# Designing a minibinder for an Ig-like domain of striated muscle-specific kinase

The target is an Ig-like domain of mouse striated muscle-specific serine/threonine-protein kinase. Its binding site spans several strands and their connecting loops, mixing nonpolar, polar and charged side chains.

Target sequence: PPLEEAPAVLDKQDIVYVVEGQPACVTVTFNHVEAQVVWRSCRGALLEARTGVYELSQPDDDQYCLRICRVSRRDLGPLTCSARNRHGTKACSVTLE

Starting binder, 91 residues: GPRYKIKVMEIEVHGKKLPVIAILNVSAKGRIPVYVNVEVEKGKYDQVEITFEDGEIKRIRKWDPIFNDPELLEIVKKIAEEITEEYLKEN

This is the structural model for those sequences.
């Protein structure tokens, strides 16, 4: 059962090494809470789910994955993962390199 | 030491030679996701993610349906095992 607390980051990759033109996956682990999770580019743009472009998934109860289906130069740099629920918000970053 | 390793190779499956790039990235918790990217067309890669924990495969995520082919899946699992073993010997 989900915890009644603010989101907290339990694990993440700090740097994910990527190859232009190839898919890349970024995974963040939060504590077991209910939360809305969004991903933002290094420029702050919301990365909206779009088949074949950005694929969002939750492979485990506490893991959130963003898949960039074809990496371009604009994807490089620190991207942000933010989780929000009624108890608070927690953001973290993962650098694509 | 670095928390990644990249290995480039070529495989043969069903008589067809396919370029492969395997990318190992280590998480803070010691999990080792390995992304095996297979070039199915020029410039287009299909991907499977094989995550190791404690030296064992913990999860396989088939992002593309070509990995439902058991011959290809076994090849990519061996690649993921090899790059992981090489990484651990080096680190």

All structures and effects on binding described here are computed rather than measured. Each variant is built on and compared with the reference, the best design so far.

## Y45F

What happens when Y45F removes a hydroxyl from binder strand 4?

Prediction: The variant is predicted to bind more weakly. Neither it nor the start can be placed reliably on the target, so contacts offer no explanation.

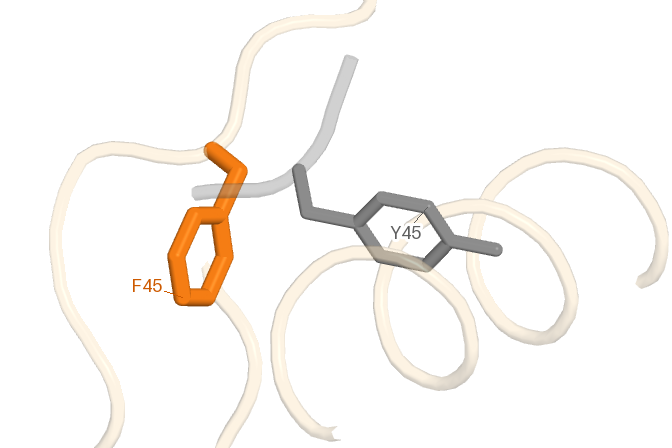
Y45F, with the old binder overlaid on the new pose, shows the old side chain in gray and the new in orange; target residues, blue elsewhere, are too distant to appear. Each close-up shows one of several predicted models, with close polar atoms joined by dashes; some don't hold up in repeat predictions, and the text doesn't count them.

## R31S

How does R31S, in binder strand 3, fare?

Prediction: Weaker binding is expected. A long, positive side chain becomes small and neutral, but the binder's placement remains too uncertain to suggest a cause.

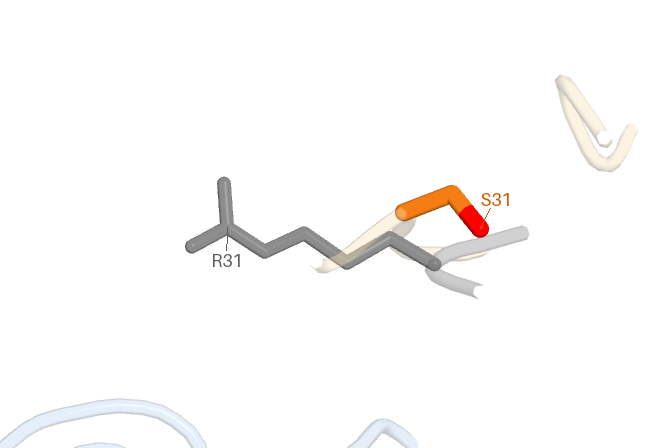
R31S, with the old binder overlaid on the new pose and no target residue nearby.

## P33Y

What does P33Y do in the same strand?

Prediction: This variant is predicted to bind more tightly and becomes the reference. The binder now has a credible placement, with Y33 against target Q13 and T27. Proline lacks the backbone NH used in strand pairing, so its removal may matter as much as the added ring.

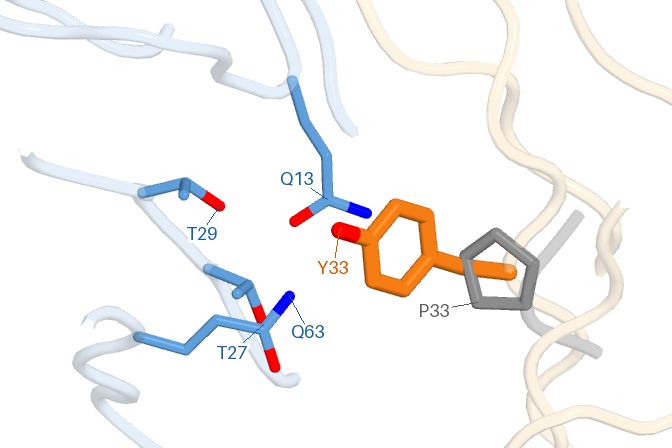
P33Y beside target Q13, T27, T29 and Q63.

## Y45I

What if Y45I puts a branched side chain in strand 4?

Prediction: Modelled binding is about the same, and tyrosine stays. Isoleucine rests on target Q22 and P23 as tyrosine does, suggesting that this contact does not require a ring.

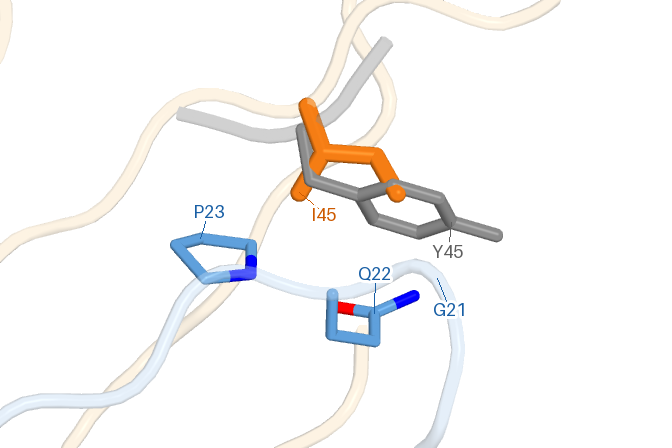
Y45I near target G21, Q22 and P23.

## A28E

How does a binder loop respond to the negative charge of A28E?

Prediction: The design is predicted to bind more tightly, and the change is kept. Glutamate preserves alanine's backbone hydrogen bonds to target D11 and K12, while adding packing and a salt bridge with K12. That attraction apparently outweighs the like charge of nearby target D14.

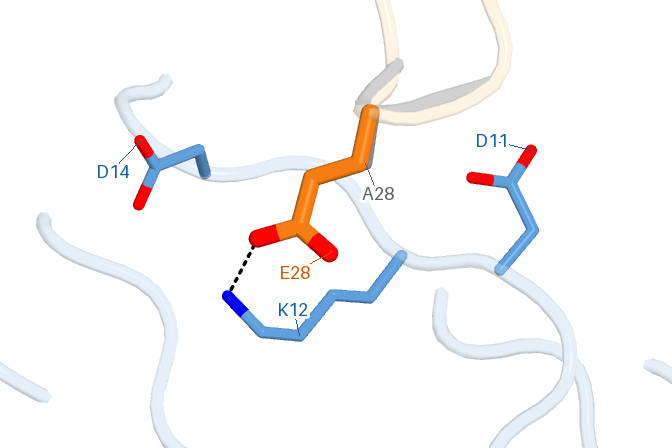
A28E with target D11, K12 and D14.

## Q47I

What follows when Q47I makes a strand 4 position nonpolar?

Prediction: Binding is predicted to weaken, so glutamine remains. Isoleucine extends the packing from target P23 to C25 and R67, but cannot make glutamine's hydrogen bond to the P23 backbone. The added contact may not repay that loss.

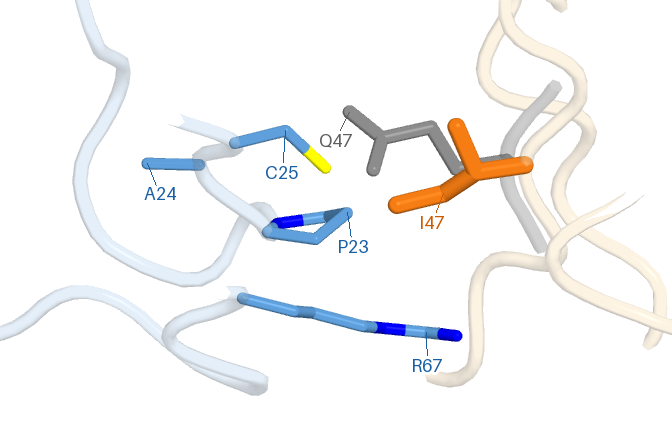
Q47I among target P23, A24, C25 and R67.

## N37F

What is the effect of N37F in strand 3?

Prediction: The variant is predicted to bind far more weakly and is set aside. Phenylalanine still touches target P23 but loses asparagine's hydrogen bond to target Q22, and binder Q47 no longer lies against P23. A small polar side chain seems to suit this spot better than a bulky ring.

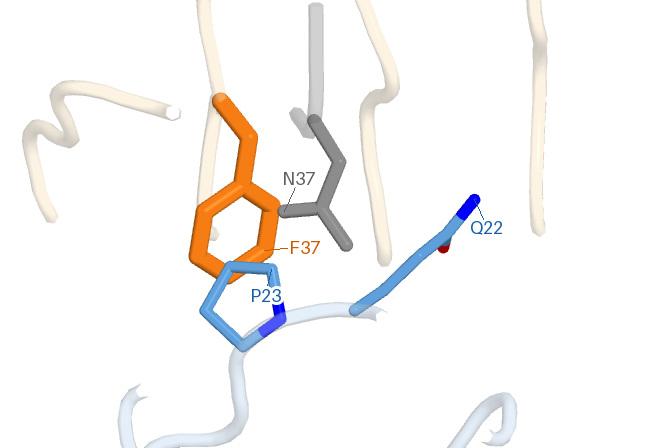
N37F next to target Q22 and P23.

## Y45L

How does leucine compare with tyrosine in Y45L?

Prediction: With leucine, the design is expected to bind more weakly, so tyrosine stays. Contact with target Q22 and P23 persists, while hydrogen bonds from binder Y35 to target Q13 and from the binder W63 backbone to target R67 disappear. Y45I loses these too, so they do not explain the difference.

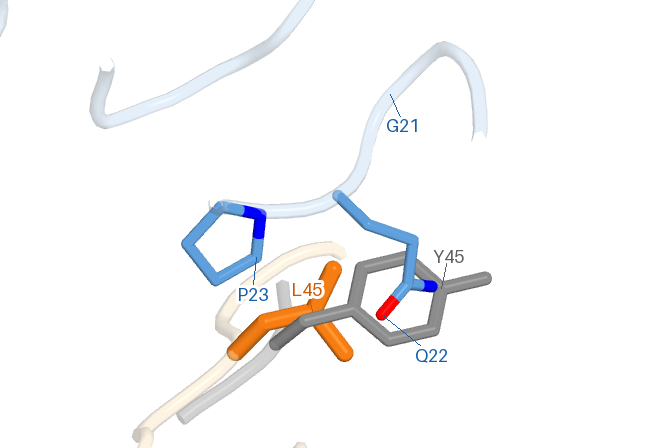
Y45L alongside target G21, Q22 and P23.

## Y35L

What comes of Y35L in strand 3?

Prediction: Computed binding is essentially unchanged, and the reference stands. Leucine gives up tyrosine's hydrogen bond to target Q13, keeps contact with C25 and reaches A24. The hydrogen bond appears dispensable, or the new packing offsets it.

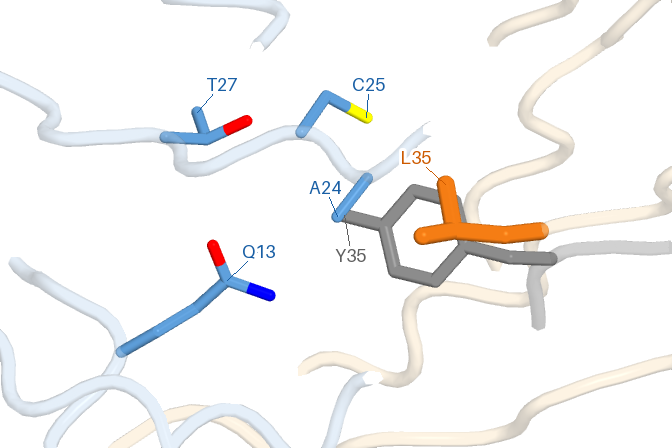
Y35L with target Q13, A24, C25 and T27.

## N25S, S27G and Y33P

What happens when N25S and S27G in strand 2 accompany Y33P?

Prediction: The combination is predicted to bind more weakly and is dropped. Binder S25 keeps the hydrogen bond to the target Y17 backbone but leaves V16. Glycine loses serine's bond to target D11, and proline loses tyrosine's contacts with target Q13, T27 and Q63. Binder E28 also loses its backbone bonds. The earlier P33Y result makes proline a likely contributor, though the effects cannot be separated here.

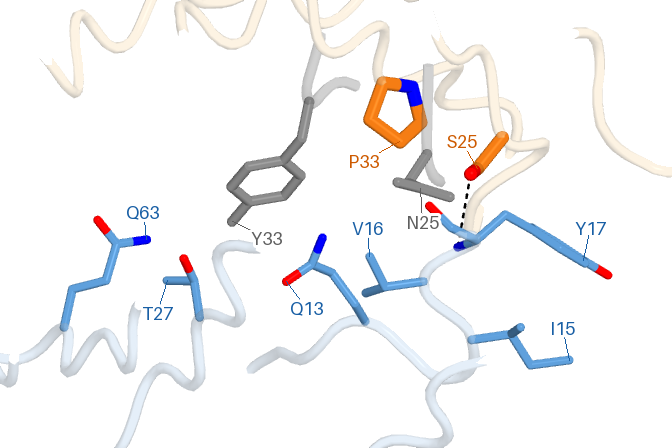
N25S and Y33P with target Q13, I15, V16, Y17, T27 and Q63.

## Y45W

How does the larger ring of Y45W fare?

Prediction: Tighter binding is predicted, and tryptophan joins the reference. It meets the same target residues, Q22 and P23, perhaps covering them more fully than smaller side chains do. Elsewhere, binder R61 trades a hydrogen bond to target S57 for one to Q63 and a salt bridge with D60, which may also contribute.

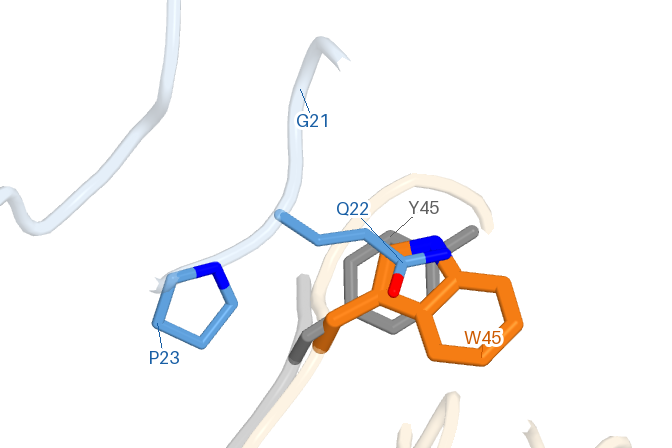
Y45W beside target G21, Q22 and P23.

## I21T, Y35N and E74K

What do I21T in strand 2, Y35N in strand 3 and E74K in the helix do together?

Prediction: The variant is predicted to bind more tightly, and all three changes carry forward. Where isoleucine only grazes target V19 and Q22, threonine sits against Q22 and hydrogen bonds to it. Binder N35 retains contact with target C25 but loses the bond to Q13, while position 74 makes no lasting contact either way. The new polar pairing is a plausible cause, but no variant isolates it.

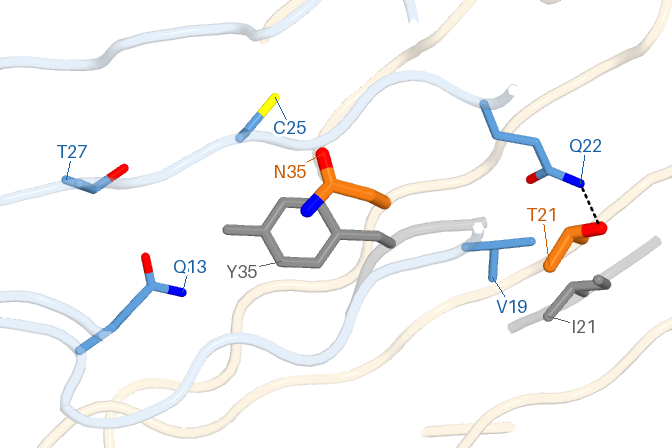
Y35N and I21T with target Q13, V19, Q22, C25 and T27.

## D64L

What if D64L removes a charge from a binder loop?

Prediction: The variant is expected to bind about as tightly, and aspartate stays. Its salt bridge with target R67 is lost, and leucine finds no steady partner. Binder Q47 gains a hydrogen bond to R67, which may compensate.

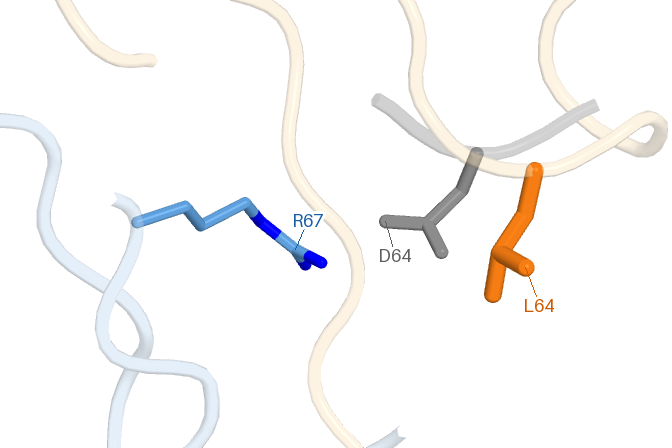
D64L near target R67.

## Y4A and R61F

How do Y4A in strand 1 and R61F in strand 5 affect the design?

Prediction: It is predicted to bind more tightly and becomes the reference. Alanine still touches target Y17, now joined by binder P2. Phenylalanine replaces arginine's hydrogen bond to target S57 with packing against S57 and P59. Aromatic rings often sit well on proline, although either change could account for the gain.

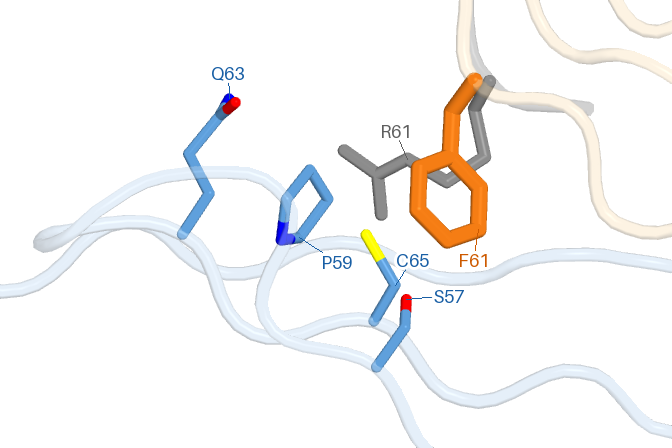
R61F with target S57, P59, Q63 and C65.

## T21I and E28P

What results from pairing T21I with the loop change E28P?

Prediction: Modelled binding weakens, and neither change is kept. Isoleucine loses the hydrogen bond to target Q22. Proline touches target D14 but forfeits the backbone bonds to D11 and K12, along with the K12 salt bridge. Neighboring binder S27 and K29 also lose hydrogen bonds to D11, suggesting a disturbed loop, though both changes may matter.

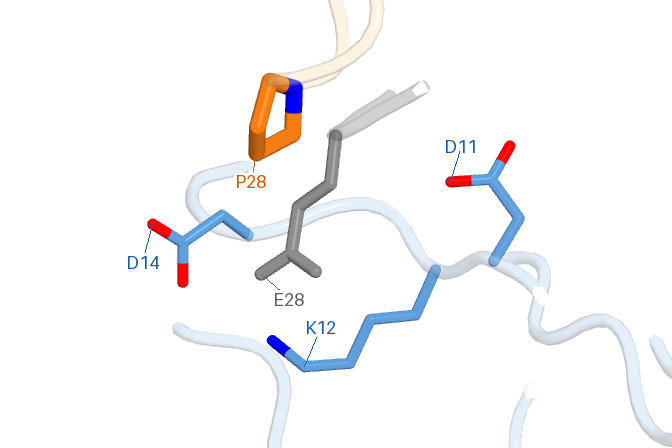
E28P beside target D11, K12 and D14.

## Y33L

What does Y33L do in strand 3?

Prediction: Little changes in predicted binding, so tyrosine remains. Leucine covers target Q13 and T27 without tyrosine's hydrogen bond to Q63. This suggests that packing and a regular strand backbone are what count here.

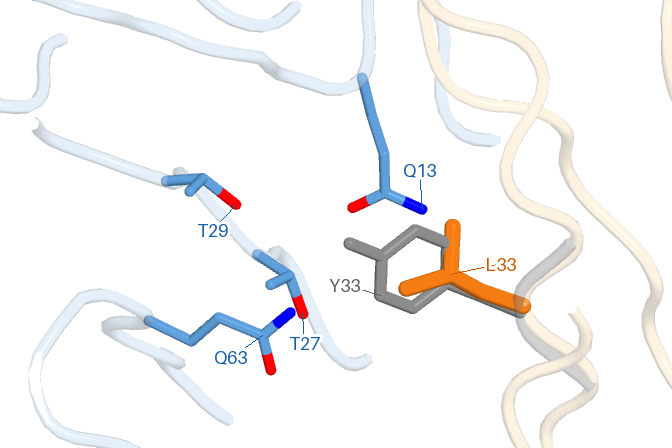
Y33L near target Q13, T27, T29 and Q63.

## K29R, Q47E and D64S

How do the loop changes K29R and D64S combine with Q47E in strand 4?

Prediction: This variant is predicted to bind more weakly, leaving the reference in place. Arginine keeps lysine's contacts with target D11 and adds a hydrogen bond to the L10 backbone. The salt bridge with target R67 moves from binder position 64 to 47, while binder Y33, N35 and W63 lose contact with target Q63, C25 and L56, respectively. These scattered losses may explain the result, but implicate no single change.

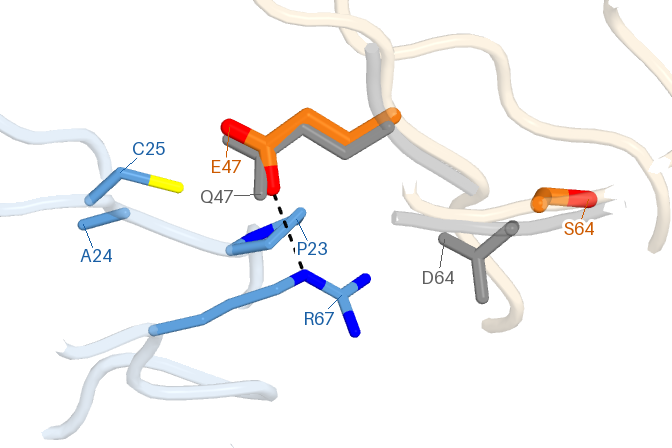
Q47E and D64S with target P23, A24, C25 and R67.

## The final design

The best design is the variant that introduces Y4A and R61F, which also carries I21T, A28E, P33Y, Y35N, Y45W and E74K. It is predicted to bind far more tightly than the start, with a confidently modelled interface.

Final sequence: GPRAKIKVMEIEVHGKKLPVTAILNVSEKGRIYVNVNVEVEKGKWDQVEITFEDGEIKRIFKWDPIFNDPELLKIVKKIAEEITEEYLKEN

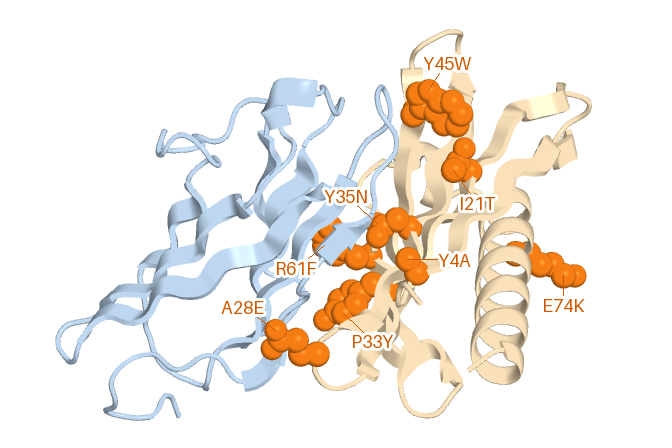
The final complex, with the target pale blue, the binder pale orange and side chains that differ from the start as orange spheres.

## What this target wants from a binder

Around target Q22 and P23, the predictions favor tryptophan at binder position 45 beside polar side chains: asparagine at 37, glutamine at 47 and possibly threonine at 21. Along target D11 to Y17, they favor glutamate at binder position 28, pairing with target K12 amid hydrogen bonds from binder N25, S27 and the loop backbone. Binder position 33 suits tyrosine or leucine against target Q13 and T27.

Near target S57, the favored design presents aromatic F61 and W63, although F61 is never tested alone and W63 is never varied. Binder positions 35 and 64 appear more tolerant.

The predictions argue most strongly against phenylalanine at binder position 37. They also disfavor proline at 33 and probably at 28, leucine at 45, and isoleucine at 47.